# Tuning a nanobody against a ribbon-helix-helix protein

The target is a ribbon-helix-helix domain-containing protein from Alphaproteobacteria.

Target sequence: MSQTESSTGTSANPKARATMIKGALQKRSMRIAGHRTSLALEIEFWEALEKVARARGLSLPQMIASIDEGRAKDGPDASLASAVRVYVLKHRQ

Starting nanobody: QVQLQESGGGLVQAGGSLRLSCAASGSVSNILVMDWDRQAPGKQRELVATINSAGIINYADSVKGRFTISRDNAKNTVYLQMNSLKPEDTAVYYCNALQELSGGRVRRYWGQGTQVTVSS

The two are predicted to dock like this:
Amino acid sequence: MSQTESSTGTSANPKARATMIKGALQKRSMRIAGHRTSLALEIEFWEALEKVARARGLSLPQMIASIDEGRAKDGPDASLASAVRVYVLKHRQ
Amino acid sequence: QVQLQESGGGLVQAGGSLRLSCAASGSVSNILVMDWDRQAPGKQRELVATINSAGIINYADSVKGRFTISRDNAKNTVYLQMNSLKPEDTAVYYCNALQELSGGRVRRYWGQGTQVTVSS
């Protein structure tokens, strides 16, 4: 049996509308181009990105690094999440 | 730097075949994946086929069973065999390669494209 006490970062706010407001947003930290990067995406986007990465034979960090390299430099991590979501939309099978 | 040169495009009748080549030159170490993309007039560029360094291959649904990607490592060349061509395959076909650099960085390179025109 695994222990499952996950993150709690945000608390204060009531979650009465959690299904409408937050959904399944999931933050992950990983090393991208030698730097630790934190990226938050809805779980459906993480799942689709993983499928795209496997189909191309890339690790998830490699896939994200490829997406980051291919976009205009608009800003750091917030622009990356948007670029990833758009990429998944355009390249899902 | 990696330079990519496509060749093999042309005009062909529906039902015919063409073979595209993409020759990579320059600093060709650590290529993670090579892809063929295509772009028809007025449409977004789409992935057609991909092959990675381990030989894992994937195709767009629209070309499965008709197109075959392959690689000759001795020549640093990737091929796209296109059979049973249809007018909707008309597009500029682009080769591209993703190279891994130091520190986990990546860089993508694109060829200039080769025109494929399929007449009915």

The starting design engages the target with all three CDR loops and some framework. Its Asp35 forms a salt bridge with the target's helical Arg56, against which its Leu47 and Thr50 also pack. CDR2 lies along the target's Ala55 and Gly57, while CDR3 stretches from the target's Leu58, Ala65 and Ser66 to a loop carrying Ala33 and Gly34.

Numbering is sequential along each chain, with no antibody scheme. Every structure and every change in binding here is computed, not measured. Each candidate mutates the running best, initially the starting design, and is compared with it.

## Leu32 to Thr, Val33 to Glu, Thr50 to Arg, Arg105 to Val

The binder's Leu32, Thr50 and Arg105 rest against the target's Gln62, Arg56 and Ala33 respectively, and its Val33 grazes Arg56. Should the binder carry these mutations, its predicted affinity falls sharply. No reliable pose emerges. An arginine beside the target's Arg56 could be repelled, but the mutations cannot be judged separately.

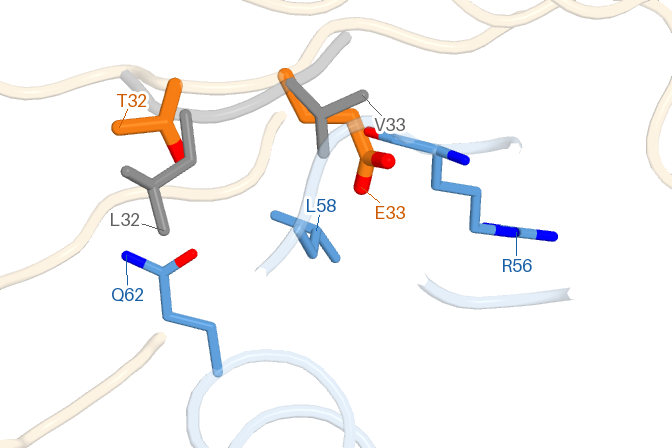
Leu32 to Thr and Val33 to Glu, laid onto the earlier pose near target Arg56, Leu58 and Gln62, with old side chains gray, new ones orange and target residues blue. These views use one predicted model apiece and draw its polar contacts as dashes; a bond that most other predictions lack is treated as absent in the text.

## Val106 to Met

In CDR3, Val106 sits against the target's helical Ala65 and Ser66. Carrying methionine, the modelled complex appears less stable than the running best. Met106 keeps those contacts and reaches the target's Gln62, so lost contacts are not the explanation. A long, flexible chain may cost more to hold still than compact valine.

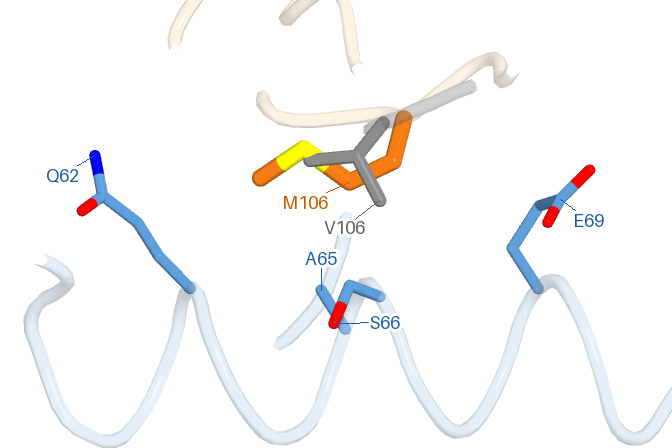
Val106 to Met beside target Gln62, Ala65, Ser66 and Glu69.

## Val33 to Ala, Asn58 to Tyr, Leu98 to Trp

The binder's Val33 skims the target's Arg56, Asn58 meets its Ala55, and Leu98 lies against its Leu58 and Ser66. After these mutations, the binder is predicted to bind more loosely. Its placement is too uncertain to show what the new aromatic rings do.

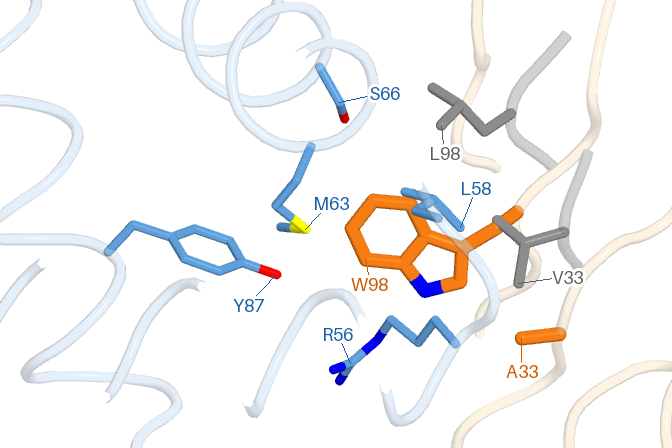
Leu98 to Trp and Val33 to Ala near target Arg56, Leu58 and Ser66.

## Gly104 to Lys

Gly104, in CDR3, only brushes the target's Ala33 and Ala65. Lysine here is a probable wash in the predictions. It leans on the target's Ala33, apparently finding room but little reward, and the starting design remains the running best.

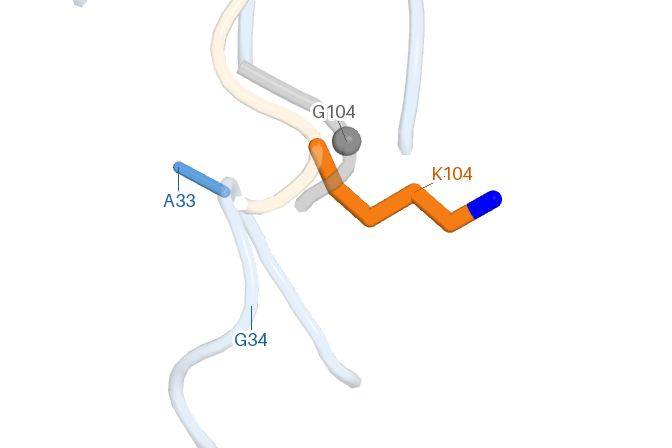
Gly104 to Lys beside target Ala33 and Gly34.

## Arg108 to Asp

CDR3's Arg108 sits near the target's Arg56, positive beside positive. Aspartate: a much worse binder by prediction. No dependable pose is found. Reversing the charge looks sensible, but the target's acidic Glu69 is also nearby and may repel a carboxylate.

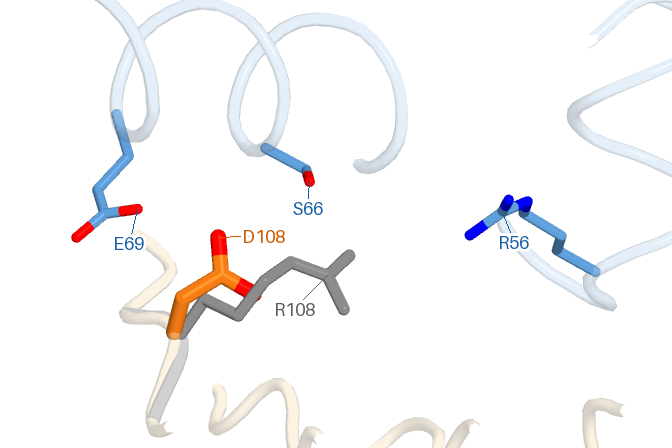
Arg108 to Asp, laid onto the earlier pose near target Arg56, Ser66 and Glu69.

## Leu32 to Val

In CDR1, Leu32 packs against the target's Gln62. The valine variant is predicted to bind the target better. Val32 makes only glancing contact with the target's Leu58 and Gln62, so the contacts do not explain the gain, though a shorter side chain might let neighbours settle. This becomes the running best.

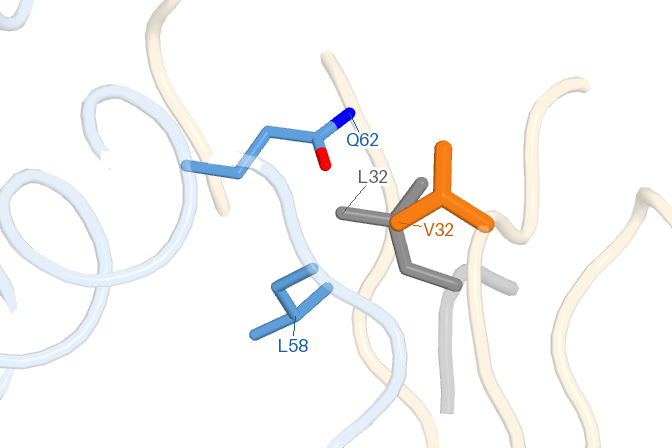
Leu32 to Val beside target Leu58 and Gln62.

## Leu98 to Trp

CDR3's Leu98 rests on the target's Leu58 and Ser66. Should the binder carry tryptophan, its computed affinity holds steady. The pose shifts, and Trp98 covers the target's Arg56 and Leu58. The binder's Arg105 and Arg107 gain salt bridges to the target's Glu69, while its Asn52 loses the target's Gly57 and its Gln44 leaves Lys90. Gains and losses plausibly cancel, and the mutation is not kept.

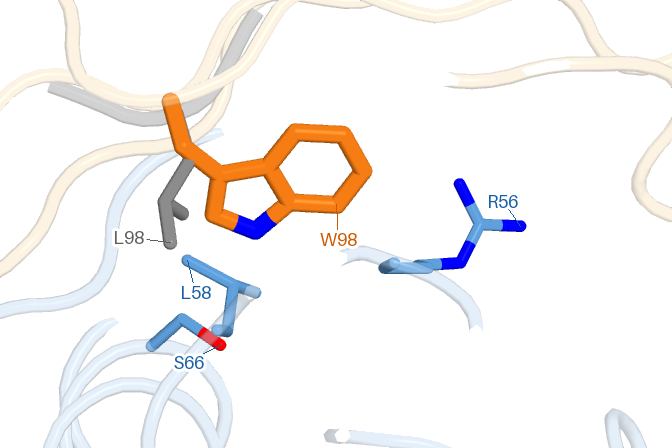
Leu98 to Trp near target Arg56, Leu58 and Ser66, with the old binder laid onto the new pose.

## Asp35 to Glu, Gly103 to Phe, Arg108 to Thr

The binder's Asp35 pairs with the target's Arg56, Gly103 bonds backbone to backbone with its Gly34, and Arg108 now hydrogen-bonds to its Ser66. Carrying these mutations, the modelled complex appears far less stable than the running best. Yet Glu35 and Phe103 preserve their predecessors' bonds, and Thr108 hydrogen-bonds to the target's Glu69. The binder's Thr50 switches backbone partners and Gln44 loses its contact, but this hardly explains so large a drop.

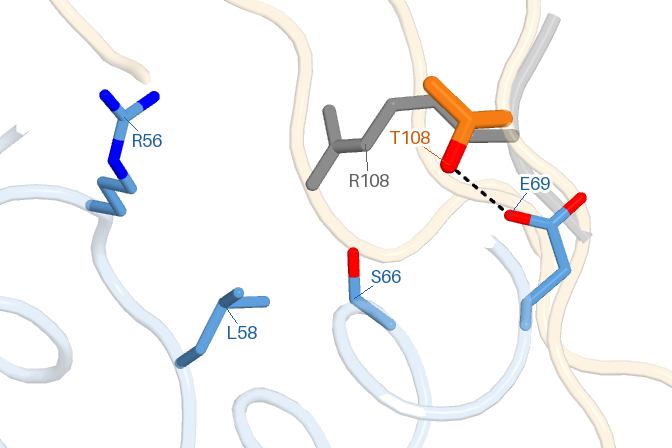
Arg108 to Thr near target Arg56, Ser66 and Glu69.

## Asp35 to Ser, Asn58 to Ile, Arg105 to Met, Val106 to Leu

Alongside Asp35's salt bridge, the binder's Asn58 hydrogen-bonds to the target's Arg54 backbone, Arg105 touches its Ala33, and Val106 its Ala65 and Ser66. After these mutations, the binder is expected to bind far more loosely. No convincing pose remains. Removing polar anchors while lengthening residue 106 may be too much at once.

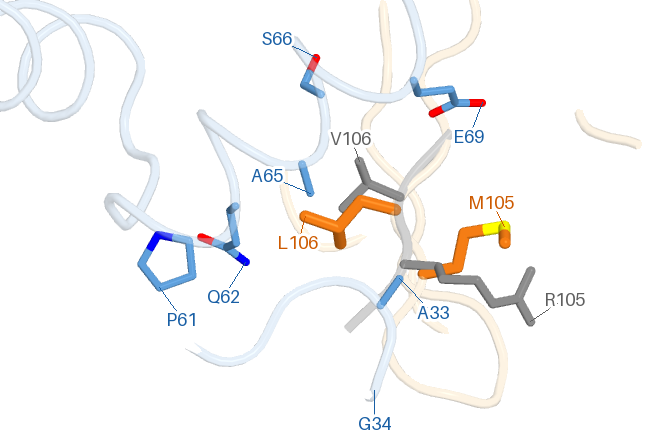
Val106 to Leu and Arg105 to Met near target Ala33, Ala65, Ser66 and Glu69.

## Gly103 to Thr, Arg105 to Phe, Arg108 to Leu

These CDR3 residues contact the target's Gly34, Ala33 and Ser66 respectively. The predicted effect on binding is a severe impairment. The binder cannot be placed reliably; losing glycine's flexibility or the arginines' charge could each contribute.

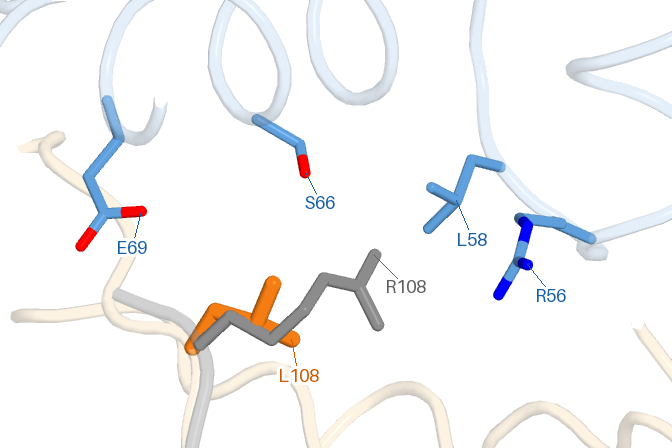
Arg108 to Leu, laid onto the earlier pose near target Arg56, Ser66 and Glu69.

## Val33 to Gln, Asn58 to Tyr, Gly104 to Val, Arg107 to Asn

The binder's Val33 now packs against the target's Leu58, and Asn58 holds its Arg54 backbone. Gly104 and Arg107 lightly touch the target, the latter at Glu69. Together: a far worse binder in the model. Without a trustworthy pose, the cause stays open.

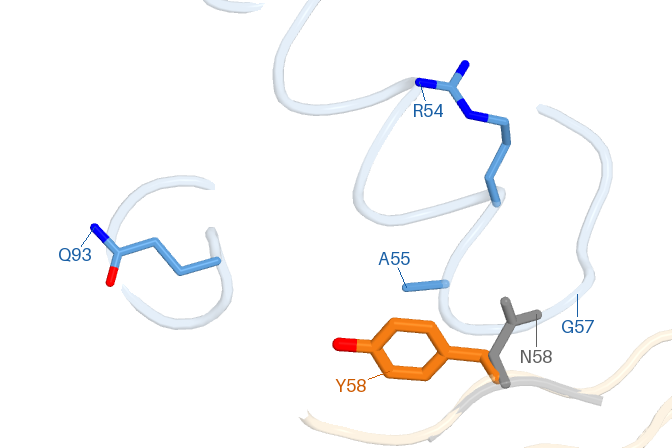
Asn58 to Tyr, laid onto the earlier pose near target Arg54, Ala55 and Gly57.

## Val106 to Gln

The binder's Val106 covers the target's Ala65 and Ser66. The glutamine variant is predicted to bind the target much worse. No settled pose appears. Glutamine is long like methionine but also polar, and burying its amide against alanine would probably leave hydrogen bonds unsatisfied.

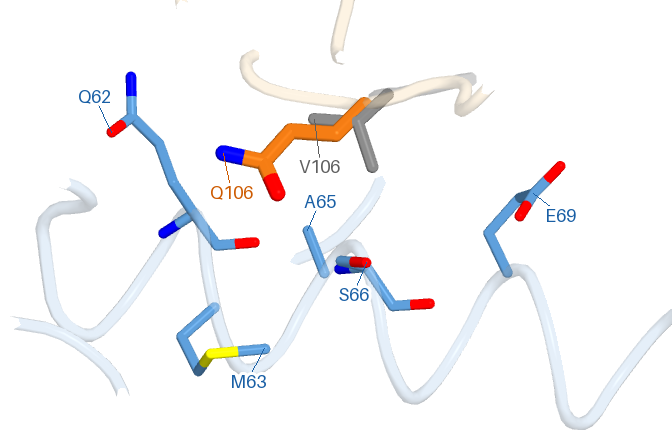
Val106 to Gln, laid onto the earlier pose near target Gln62, Ala65 and Ser66.

## Asn58 to Tyr

CDR2's Asn58 bonds to the target's Arg54 backbone and touches its Ala55. Should the binder carry tyrosine alone, its predicted affinity falls steeply. Tyr58 retains the packing but loses the hydrogen bond, and the binder's Thr50 moves its bond from the target's Arg56 backbone to Ala55. In this setting, asparagine's bond may help position CDR2.

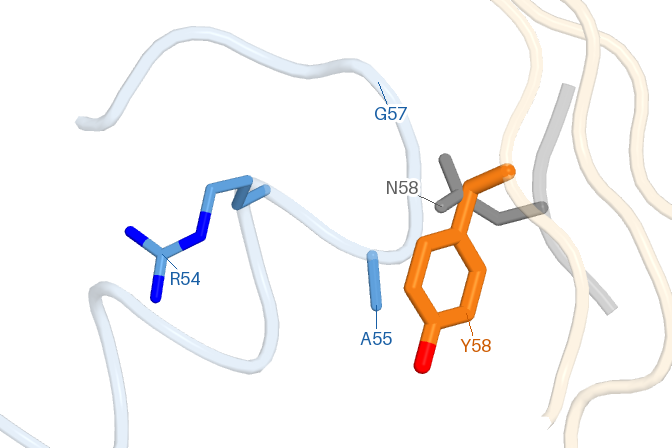
Asn58 to Tyr beside target Arg54, Ala55 and Gly57.

## Val33 to Tyr, Leu98 to Glu, Glu100 to Thr

The binder's Val33 and Leu98 both meet the target's Leu58, while Glu100 grazes its Gln62. Carrying these mutations, the computed complex appears less stable than the running best. In a different pose, Tyr33 lies against the target's Arg56 and Leu58, Glu98 bonds to its Arg56 and Tyr87, and Thr100 skims its Gly70. The new polar bonds may not repay the cost of burying a charge.

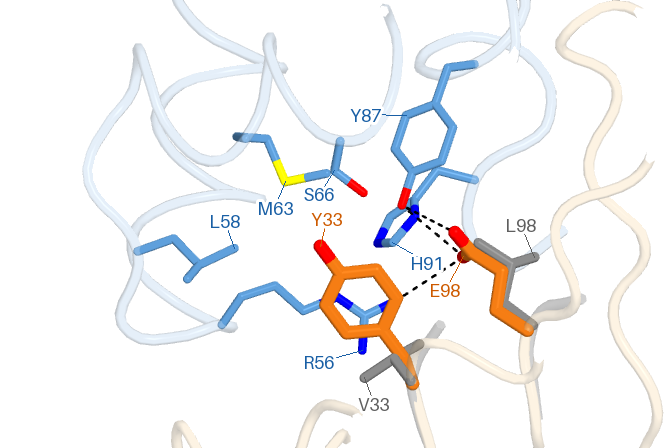
Leu98 to Glu and Val33 to Tyr near target Arg56, Leu58 and Tyr87, with the old binder laid onto the new pose.

## Val32 to Leu, Leu98 to Trp, Arg108 to His

The binder's Val32 brushes the target's Leu58 and Gln62, Leu98 rests on its Leu58 and Ser66, and Arg108 bonds to Ser66 near the like-charged Arg56. After these mutations, the binder is predicted to bind tighter.

The restored Leu32 packs against the target's Leu58, Trp98 spans its Arg56 and Leu58, and His108 makes no lasting contact. The binder's Arg105 gains a salt bridge to the target's Glu69, although CDR2 loses backbone hydrogen bonds. Tryptophan alone was neutral, so the benefit probably depends on its companions, perhaps through relieved charge repulsion. All three mutations enter the running best.

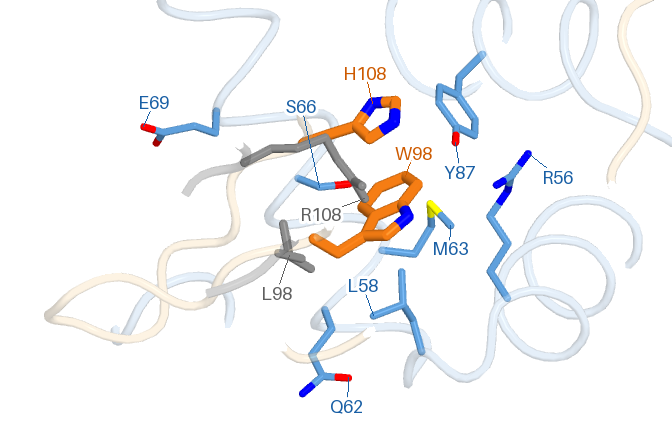
Leu98 to Trp and Arg108 to His near target Arg56, Leu58, Ser66 and Glu69.

## Val33 to Ala, Asp35 to Ser, Asn58 to Tyr, Gln99 to Arg

The binder's Val33 lies against the target's Arg56 and Leu58, and Asp35 pairs with that arginine. Asn58 now only grazes the target's Arg54 and Ala55, while Gln99 has no stable partner. The model calls this set a probable improvement.

Ala33 and Ser35 touch the target lightly, Arg99 stays free, and Tyr58 packs against the target's Ala55. The binder's Thr50 and Asn52 gain hydrogen bonds to the target's Ala55 and Gly57 backbone. Smaller CDR1 side chains may let CDR2 settle, and tyrosine may be tolerated because asparagine's bond was already gone. No mutation can take sole credit, and all four are carried forward.

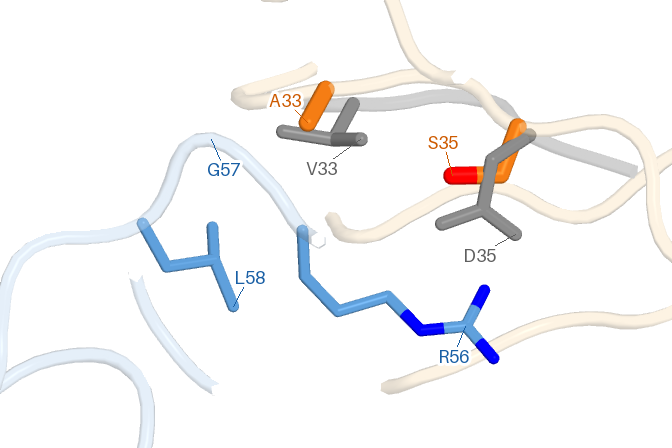
Val33 to Ala and Asp35 to Ser beside target Arg56, Gly57 and Leu58.

## Thr50 to Glu, Asn52 to Gln, Arg105 to Leu, His108 to Gln

The binder's Thr50 and Asn52 hold the target's backbone, Arg105 pairs with its Glu69, and His108 skims its Ser66. This combination: a much worse binder by computation. No credible pose results. Longer CDR2 side chains may overshoot their partners, and leucine cannot form a salt bridge.

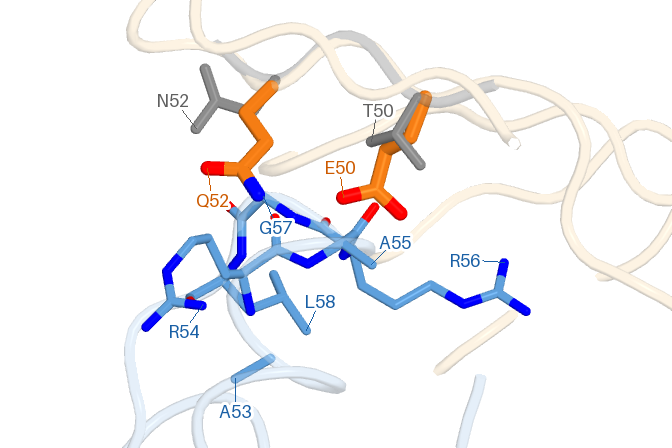
Thr50 to Glu and Asn52 to Gln, laid onto the earlier pose near target Ala55, Arg56 and Gly57.

## Val106 to Glu

The binder's Val106 now nestles against the target's Gln62, Ala65 and Ser66. The glutamate variant is expected to bind the target far worse. Its pose is unresolved. As with glutamine, a long polar side chain seems ill suited to this snug site.

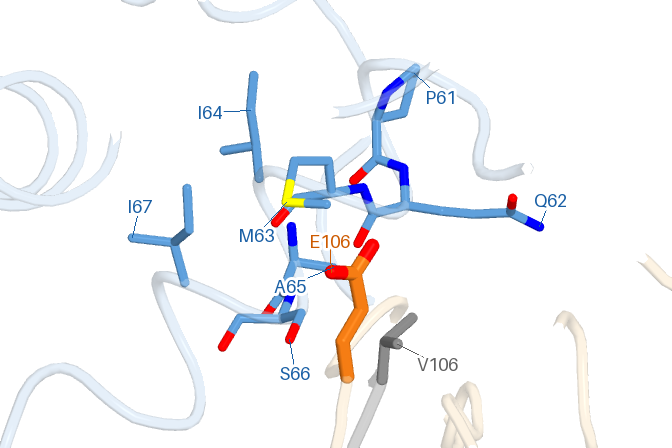
Val106 to Glu, laid onto the earlier pose near target Gln62, Ala65 and Ser66.

## His108 to Phe

The binder's His108 just reaches the target's Ser66. Should the binder carry phenylalanine, its predicted affinity stays about level. Phe108 touches equally lightly, suggesting either ring fits, though the binder's Asn96 loses a hydrogen bond to the target's Arg56. Histidine stays.

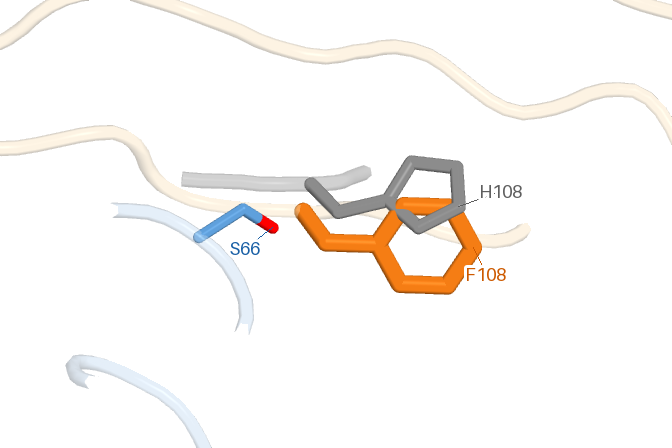
His108 to Phe beside target Ser66.

## What the target wants

The overall best carries Val33 to Ala, Asp35 to Ser, Asn58 to Tyr, Leu98 to Trp, Gln99 to Arg and Arg108 to His. It is predicted to bind far better than the start, with a confidently modelled interface.

Final nanobody: QVQLQESGGGLVQAGGSLRLSCAASGSVSNILAMSWDRQAPGKQRELVATINSAGIIYYADSVKGRFTISRDNAKNTVYLQMNSLKPEDTAVYYCNAWRELSGGRVRHYWGQGTQVTVSS

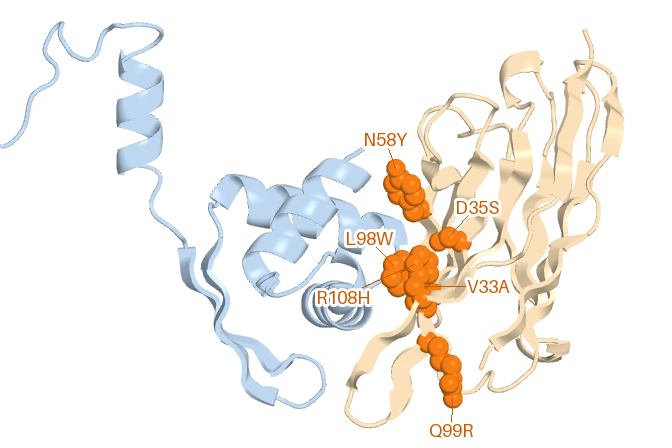
The whole final complex, with the target pale blue, the binder pale orange and side chains that differ from the start as orange spheres.

The predictions favor surrounding the target's Arg56. The binder's Asp37 supplies a salt bridge, Asn96 a hydrogen bond, and Leu47, Thr50 and Trp98 the packing. The target's neighbouring Leu58 takes nonpolar cover from Leu32 and Trp98.

They also favor short polar side chains at binder positions 50 and 52 to bond to the target's backbone, with Gly103 bonding to its Gly34. Arginines at binder positions 105 and 107 complement the target's Glu69, although their contribution is never isolated. Position 106 shows the clearest preference, for compact, nonpolar valine.

The predictions argue against long or polar side chains at binder position 106 and aspartate at 108, where histidine and phenylalanine fare alike. Tyr58 and Trp98 appear in improved designs only alongside other mutations, so neither should be assumed to help on its own.